Biochemist: The target is an HPt domain-containing protein from Bacteroidota.

Its sequence is: MQQEFKHVDISFLKNMTSDDPLIMSEIIQLFKMEVPKYLHDIYLHLNSKNWNELSAAAHKAKSSFALMGINESVSNLKDLEIKSKNQIEIETFTSLVQNIERVYHEAMKELEPLI

The starting antibody Fv, with the heavy chain (HC) and light chain (LC) each numbered sequentially, is: VH: EVQLVQSGPELKKPGASVKVSCKASGYTFTGQIMNWVRQAPGQGLEWMGWIFMSFGLLTYADDFKGRFVFSLDTSVSTAYLQISSLKAEDTAVYYCERMTEESNWGQGTLVTVSS VL: DIQVTQSPSSLSASVGDRVTITCITSTDIKKVLNWYQQKPGKVPKLLISGASNLNPGVPSRFSGSGSGTDFTLTISSLQPEDVATYYCLQLYKNPWTFGQGTKVEIK

This is the structural model for those sequences.
Amino acid sequence: MQQEFKHVDISFLKNMTSDDPLIMSEIIQLFKMEVPKYLHDIYLHLNSKNWNELSAAAHKAKSSFALMGINESVSNLKDLEIKSKNQIEIETFTSLVQNIERVYHEAMKELEPLI
Amino acid sequence: EVQLVQSGPELKKPGASVKVSCKASGYTFTGQIMNWVRQAPGQGLEWMGWIFMSFGLLTYADDFKGRFVFSLDTSVSTAYLQISSLKAEDTAVYYCERMTEESNWGQGTLVTVSS
Amino acid sequence: DIQVTQSPSSLSASVGDRVTITCITSTDIKKVLNWYQQKPGKVPKLLISGASNLNPGVPSRFSGSGSGTDFTLTISSLQPEDVATYYCLQLYKNPWTFGQGTKVEIK
Repeated sequence: MQQEFKHVDISFLKNMTSDDPLIMSEIIQLFKMEVPKYLHDIYLHLNSKNWNELSAAAHKAKSSFALMGINESVSNLKDLEIKSKNQIEIETFTSLVQNIERVYHEAMKELEPLI
Repeated sequence: EVQLVQSGPELKKPGASVKVSCKASGYTFTGQIMNWVRQAPGQGLEWMGWIFMSFGLLTYADDFKGRFVFSLDTSVSTAYLQISSLKAEDTAVYYCERMTEESNWGQGTLVTVSS
Repeated sequence: DIQVTQSPSSLSASVGDRVTITCITSTDIKKVLNWYQQKPGKVPKLLISGASNLNPGVPSRFSGSGSGTDFTLTISSLQPEDVATYYCLQLYKNPWTFGQGTKVEIK
């Protein structure tokens, strides 16, 4: 079965790693290990309505998704970062965070064969 | 909406093990933080740790590192607390609590450790 | 670990009285503090999140304030159904830490 990359910019990832399969595997494993911790902090601060801390957590998560070329999630995390800091459109945050989590899981299915 | 149903009371001797279950009904594990909280008879609440349910990521409070093990079976939407080498001091009500915007608590499981 | 000191440990007040419960943390936790109510024989319930955000369905006589290290739960006019033990929880840094609890009774 051909590996389909709906969320991951595979050309970006290959360029970033010089198409080295060991470096690619290591970066994917870091993403797999770190993002659940960032999503925990995002959900924690969303659920406890700590908007400044939510903004900081969204900011931290952006670089991990950017490294994997998951531009949809980078855009959503930037949106979350700005809106939570300014406390605007708060009613949209839950669906935004749920979408970021869904994209993470879908992206990991795309990336698992490369580990 | 969502209910947390815990397993029934347990009467154990020192040195035995116990496994408390916490079954979530009517939902998915998306982005949910599950806390375990202990309350000894006549005492206050004591945070034991959390599990980030959809990722299986977990943390224990220092006093609960070792004999206390959190686990998760996503196929049946159930979190578990296992306590090994039970001591009389482990006699308590053990709560699971799902951290969402509404915060849902299980009904508690009394574990009694008596010779 | 962040120490959380709750005071008083117990209090007795008349219906209609203003009740104040405090939590002091050993380090700055911003506003990452919850308040819980546990009525006798019941499971705990979330009252306030983020130091000051009232949970839906909680009576408006309850309020929370504070930031940094000093936090207050206020019941503006104590009612008979408010007889409970109240707990704060810092959830800024692992391990999360409950205060010791404040038992509130009616005179």

Structural biologist: All the structures and binding effects here are computed, not measured in a laboratory.

Biochemist: Does predicted binding get worse or better with HC Thr30His, Ser54Val and Phe55Tyr?

Structural biologist: Better, most likely, and this design becomes the incumbent. In CDR-H2, Tyr55 keeps phenylalanine's packing against target Pro36, Leu39, Glu101, Tyr104 and His105, and adds hydrogen bonds to Glu101 and His105. In CDR-H1, His30 packs against target Gln98 and bonds to Glu101, where threonine made only glancing contact. Val54 gives up serine's bond to that glutamate. The new bonds plausibly outweigh the loss, though no single mutation can take the credit.

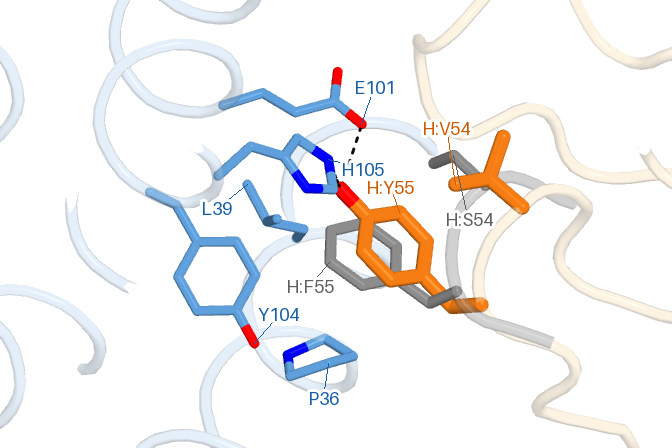
HC Phe55Tyr and Ser54Val, with old side chains in gray, new ones in orange, and target Pro36, Leu39, Glu101, Tyr104 and His105 in blue. Here and below, any dashes link polar atoms that lie close in one sampled model; the text goes by what most predictions agree on, which may be fewer bonds.

Biochemist: True or false: HC Tyr55Phe and Glu101Ile with LC Asn55Gln would outperform the incumbent.

Structural biologist: False, it is predicted to underperform badly. HC Phe55 retains the packing but loses both hydrogen bonds. The antibody's own Glu101, in CDR-H3, bonds to target Thr94, which an isoleucine side chain cannot do. LC position 55 has no steady contact either way. The lost polar contacts are the likely cause.

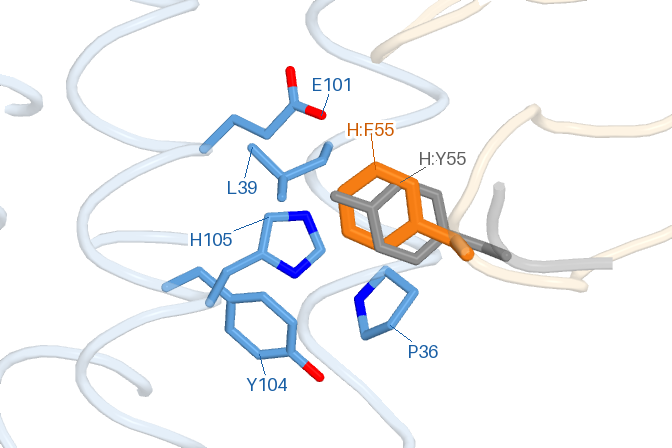
HC Tyr55Phe beside target Pro36, Leu39, Glu101, Tyr104 and His105.

Biochemist: Do HC Phe52Leu and Tyr55Ser with LC Gly50Leu favor or disfavor binding?

Structural biologist: They strongly disfavor it in the prediction, which yields no reliable complex. Two CDR-H2 rings go at once, including Phe52, which rests on target Leu39, His40 and Tyr43. LC Gly50, in CDR-L2, bonds backbone to backbone with target Ser48, an approach that a leucine might obstruct.

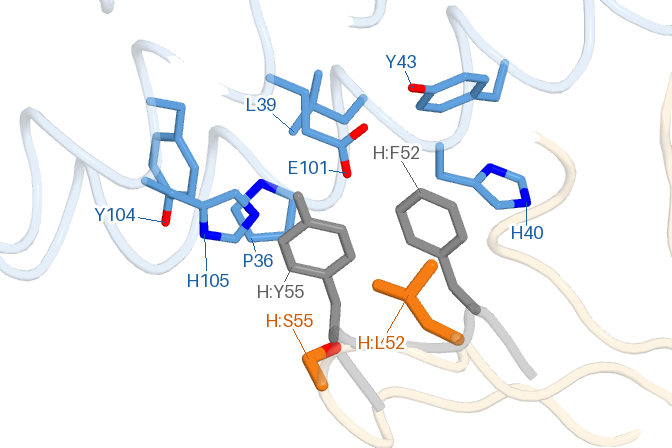
HC Tyr55Ser and Phe52Leu laid onto the earlier pose, with target Pro36, Leu39, His40, Tyr43, Glu101 and His105.

Biochemist: Would HC Phe29Met with Ile33Leu count as affinity maturation?

Structural biologist: No, predicted affinity erodes sharply. In CDR-H1, Ile33 lies against target His40, Tyr43 and Leu44, and leucine misses Tyr43. Met29 loses phenylalanine's faint contacts with target Glu101 and His105. HC His30 and Tyr55 also shed some packing, suggesting that altered side-chain shapes unsettle the neighboring contacts.

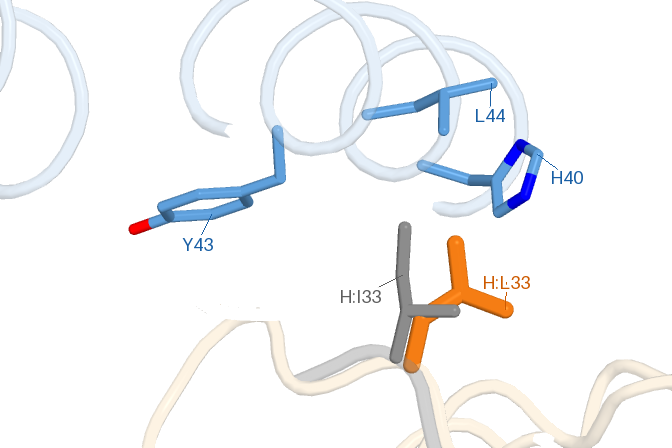
HC Ile33Leu beside target His40, Tyr43 and Leu44.

Biochemist: Can HC Phe29Ala with LC Asn53Ile out-bind the incumbent?

Structural biologist: Yes, it is predicted to, and it takes over as incumbent. Ala29 grazes the target much as phenylalanine did, so that ring seems dispensable. In CDR-L2, Ile53 packs against target Lys49, as asparagine did, and LC framework residue Ser49 now joins it. Isoleucine may better suit the lysine's hydrocarbon stem, but the two mutations are not tested separately.

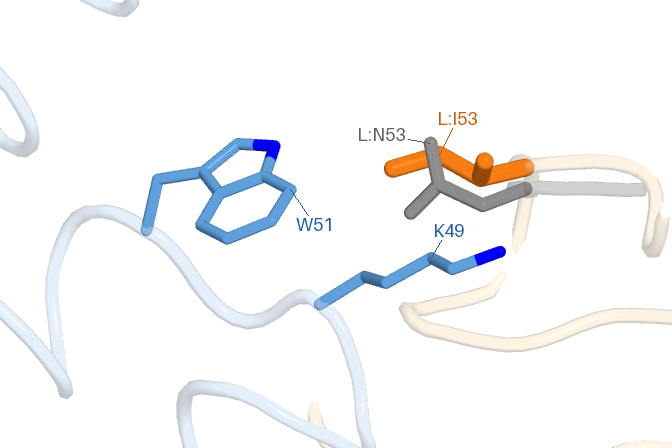
LC Asn53Ile beside target Lys49 and Trp51.

Biochemist: Is HC Leu57Val with LC Ile53Asn a favorable change?

Structural biologist: No, it is predicted to be unfavorable. In CDR-H2, Leu57 covers target Pro36 and Lys37, which the shorter valine scarcely reaches. Restoring LC Asn53 removes the packing between LC Ser49 and target Lys49. HC Tyr55 gains packing on target Tyr104, apparently too little to compensate.

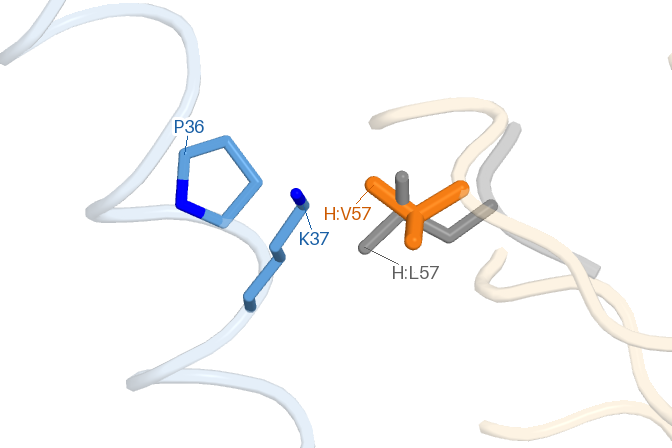
HC Leu57Val beside target Pro36 and Lys37.

Biochemist: Is binding expected to get worse or better with HC Tyr55Leu and LC Asn55Ser?

Structural biologist: Much worse, most likely. Leucine keeps the packing on target Pro36 and His105 but loses Leu39, Glu101 and both hydrogen bonds. HC His30 also loses its bond to target Glu101. The LC mutation removes only a faint contact with target Lys49, so I suspect the missing tyrosine.

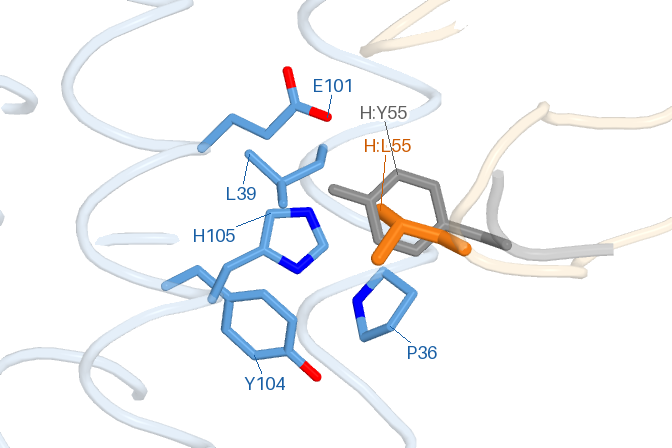
HC Tyr55Leu beside target Pro36, Leu39, Glu101, Tyr104 and His105.

Biochemist: True or false: HC Gly31Val with LC Val32Pro would beat the incumbent.

Structural biologist: False, it is predicted to fall far behind, with no dependable binding arrangement. HC Gly31 bonds through its backbone to target Glu101, and valine could crowd that approach. LC Val32, in CDR-L1, sits against target Asn50 and Glu53, and proline could distort its loop. Either might be responsible.

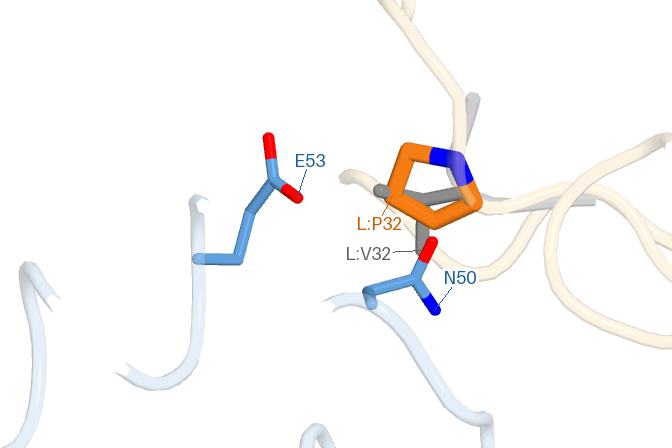
LC Val32Pro laid onto the earlier pose, with target Asn50 and Glu53.

Biochemist: How do HC Tyr55Leu and Met99Asn with LC Val32Asn affect binding?

Structural biologist: They are predicted to disfavor it heavily, and the docking becomes uncertain. Besides losing the tyrosine, this design replaces two hydrophobic contact residues with asparagine. One is Met99 in CDR-H3, which packs against target Leu44 and bonds through its backbone to Asn47. A short polar amide is probably a poor partner for that leucine.

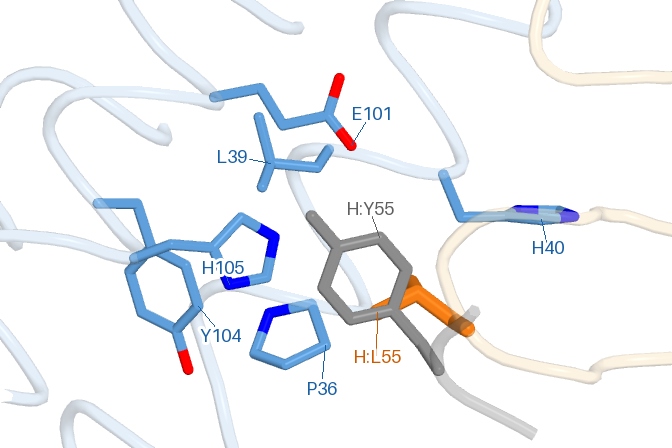
HC Tyr55Leu with target Pro36, Leu39, His40, Glu101, Tyr104 and His105.

Biochemist: Would LC Asn94Glu be an affinity-maturing mutation?

Structural biologist: Yes, predicted affinity improves, making this the incumbent. Asn94, in CDR-L3, has no steady target contact, while glutamate just brushes target His40. Meanwhile LC Lys30 stops packing against target Glu53. An acid near a histidine could be electrostatically helpful, but these contacts do not really explain the gain.

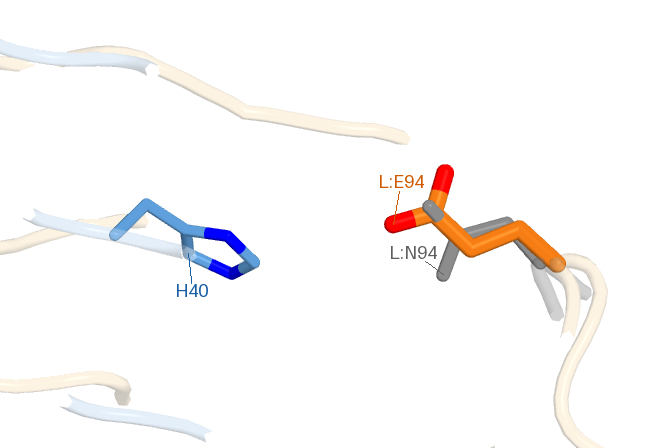
LC Asn94Glu beside target His40.

Biochemist: Can HC Phe52Thr with Tyr55Ile out-bind the incumbent?

Structural biologist: No, it falls far short in the prediction, without a convincing complex. Both rings give way to smaller, branched side chains. These probably cannot cover the helical surface around target Leu39, and isoleucine cannot supply tyrosine's hydrogen bonds.

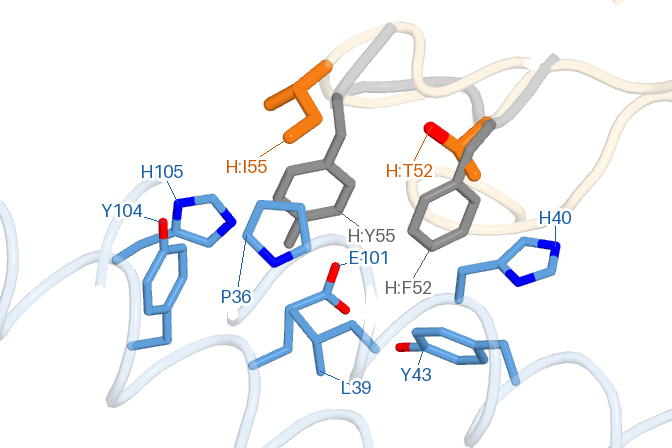
HC Tyr55Ile and Phe52Thr laid onto the earlier pose, with target Pro36, Leu39, His40, Tyr43, Glu101 and His105.

Biochemist: Is HC Phe52Leu favorable on its own?

Structural biologist: No, the prediction is unfavorable. Leucine holds on to target His40 but loses Leu39 and Tyr43, and HC Leu57 comes off target Pro36. Hydrophobicity seems enough to preserve the complex, while spanning all three partners appears to need a broader side chain.

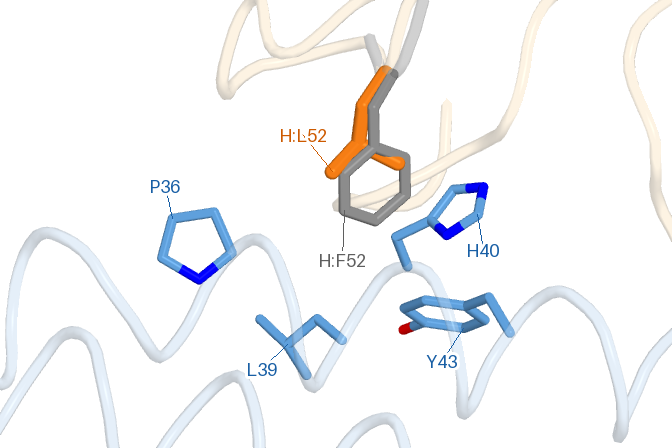
HC Phe52Leu beside target Pro36, Leu39, His40 and Tyr43.

Biochemist: Does binding get worse or better with HC His30Lys and Thr100Tyr plus LC Gly50Leu?

Structural biologist: Far worse, most likely, with no trustworthy placement on the target. Lysine might seem a good partner for target Glu101, but it replaces a histidine that already bonds there and packs against Gln98. Tyr100 adds bulk to CDR-H3 where threonine only skims target Asn47, and LC Leu50 may crowd target Ser48. Their effects cannot be separated.

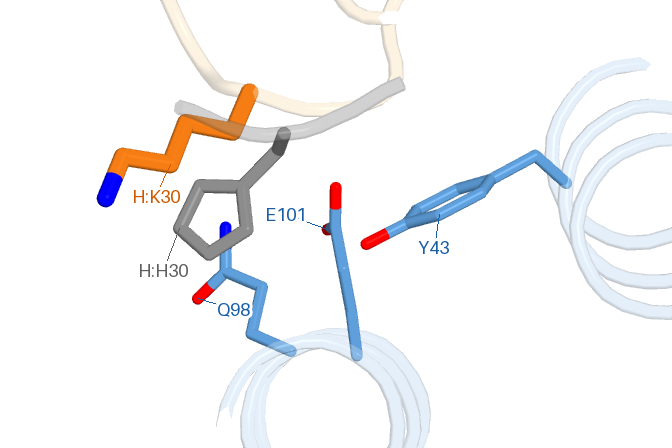
HC His30Lys with target Tyr43, Gln98 and Glu101.

Biochemist: True or false: HC Tyr55Asn and Met99Leu with LC Gly50Asp would outperform the incumbent.

Structural biologist: False, it is expected to do much worse, and no credible complex emerges. Asparagine can form hydrogen bonds but lacks tyrosine's reach and surface. Leu99 reshapes the side chain facing target Leu44, and LC Asp50 puts a charge beside the backbone bond to target Ser48. Any of these could contribute.

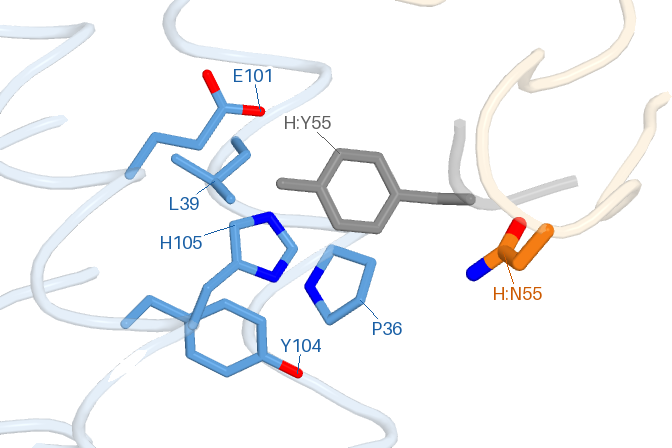
HC Tyr55Asn laid onto the earlier pose, with target Pro36, Leu39, Glu101, Tyr104 and His105.

Biochemist: Does HC Tyr55Thr alone favor or disfavor binding?

Structural biologist: It is predicted to disfavor it greatly. Threonine packs only against target Pro36 and makes neither hydrogen bond. HC His30 also loses its packing on target Gln98 and its bond to Glu101. New packing by HC Ile33 and Val54 does not make up for this. The hydroxyl apparently needs a long ring to carry it to its partners.

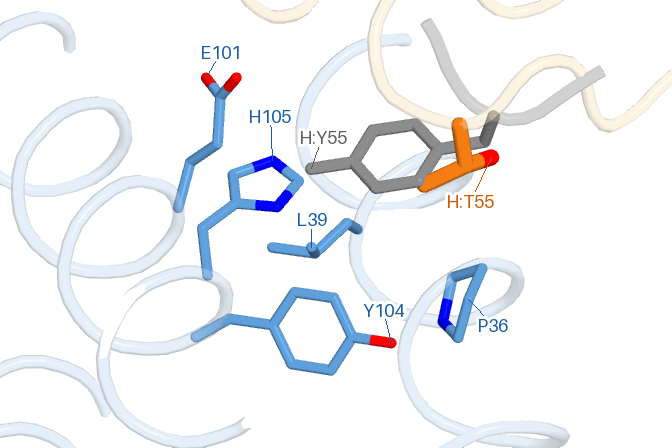
HC Tyr55Thr beside target Pro36, Leu39, Glu101, Tyr104 and His105.

Biochemist: Would HC Leu57Gly with LC Leu91Asn mature affinity?

Structural biologist: No, computed affinity drops steeply, and the binding mode is unresolved. Glycine removes the side chain covering target Pro36 and Lys37. LC Leu91, in CDR-L3, only lightly contacts target Leu44 and Ser48, but a polar replacement may disturb that hydrophobic neighborhood.

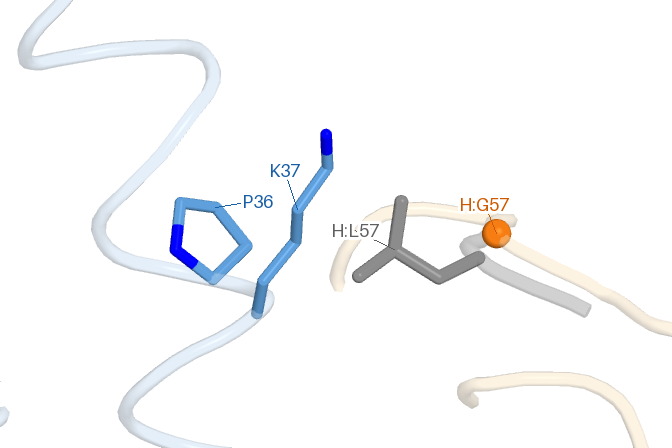
HC Leu57Gly laid onto the earlier pose, with target Pro36 and Lys37.

Biochemist: Can HC Ala29Val, Ile33Thr and Phe52Val together out-bind the incumbent?

Structural biologist: No, they are predicted to fall far short, with no well-defined complex. Position 29 is marginal to the interface, but Ile33 packs against target His40 and Leu44, and Phe52 also rests on His40. Shrinking both probably leaves that stretch of helix poorly covered.

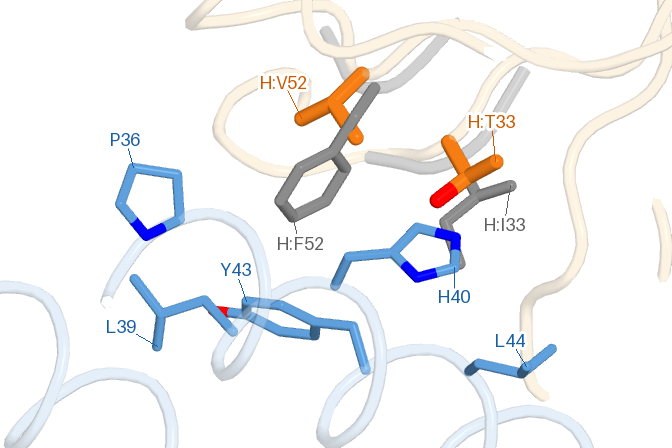
HC Phe52Val and Ile33Thr laid onto the earlier pose, with target Pro36, Leu39, His40, Tyr43 and Leu44.

Biochemist: Is HC Phe52His a favorable mutation?

Structural biologist: No, it is predicted to be very unfavorable, leaving no reliable complex. Histidine is aromatic but smaller and more polar, probably a poor match for target Leu39 and Tyr43. Since leucine does less damage, hydrophobicity seems to matter more here than simply having a ring.

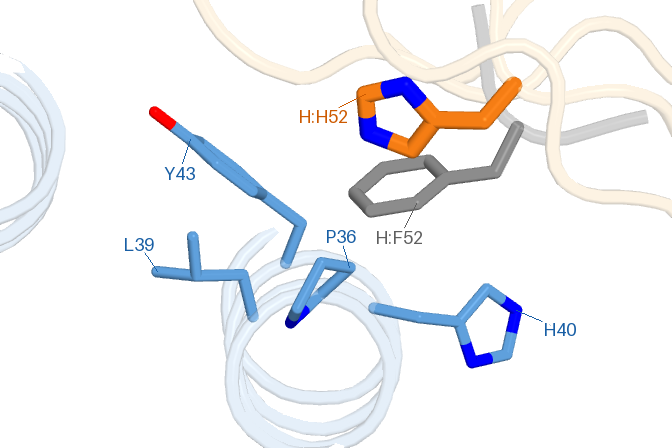
HC Phe52His laid onto the earlier pose, with target Pro36, Leu39, His40 and Tyr43.

Biochemist: Which design is best overall?

Structural biologist: The one carrying HC Phe29Ala, Thr30His, Ser54Val and Phe55Tyr with LC Asn53Ile and Asn94Glu. It is predicted to bind far better than the starting antibody, with a confidently modelled interface.

Its sequence is: VH: EVQLVQSGPELKKPGASVKVSCKASGYTAHGQIMNWVRQAPGQGLEWMGWIFMVYGLLTYADDFKGRFVFSLDTSVSTAYLQISSLKAEDTAVYYCERMTEESNWGQGTLVTVSS VL: DIQVTQSPSSLSASVGDRVTITCITSTDIKKVLNWYQQKPGKVPKLLISGASILNPGVPSRFSGSGSGTDFTLTISSLQPEDVATYYCLQLYKEPWTFGQGTKVEIK

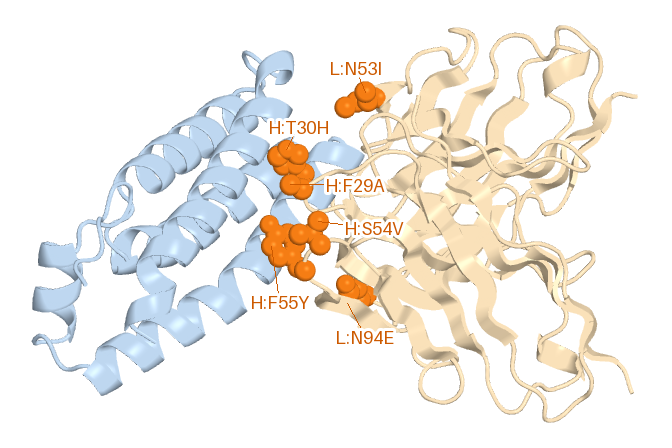
The whole final complex, with the target in pale blue, the antibody in pale orange, and side chains that differ from the start as orange spheres.

Biochemist: What does this target want from a binder?

Structural biologist: The predictions favor broad hydrophobic cover along the target helix from Pro36 to Leu44. That means phenylalanine at HC 52 and leucine at HC 57, supported by HC Ile33, Trp50 and Met99 and LC Trp96. At HC 55 they favor tyrosine, which both packs and hydrogen-bonds to target Glu101 and His105. HC His30 and the backbone of HC Gly31 also bond to that glutamate, while the antibody's own HC Glu101 bonds to target Thr94.

Around target Ser48 to Glu53, the favored design keeps LC Gly50 for a close backbone approach, with hydrophobic LC Val32 and Ile53 nearby. Glutamate is preferred to asparagine at LC 94, for reasons that remain unclear.

The clearest things to avoid, by these predictions, are a smaller or more polar residue at HC 52 and a short one at HC 55. Shortening HC Leu57 or replacing either interface glycine also looks risky, though those mutations appear only in combination with others.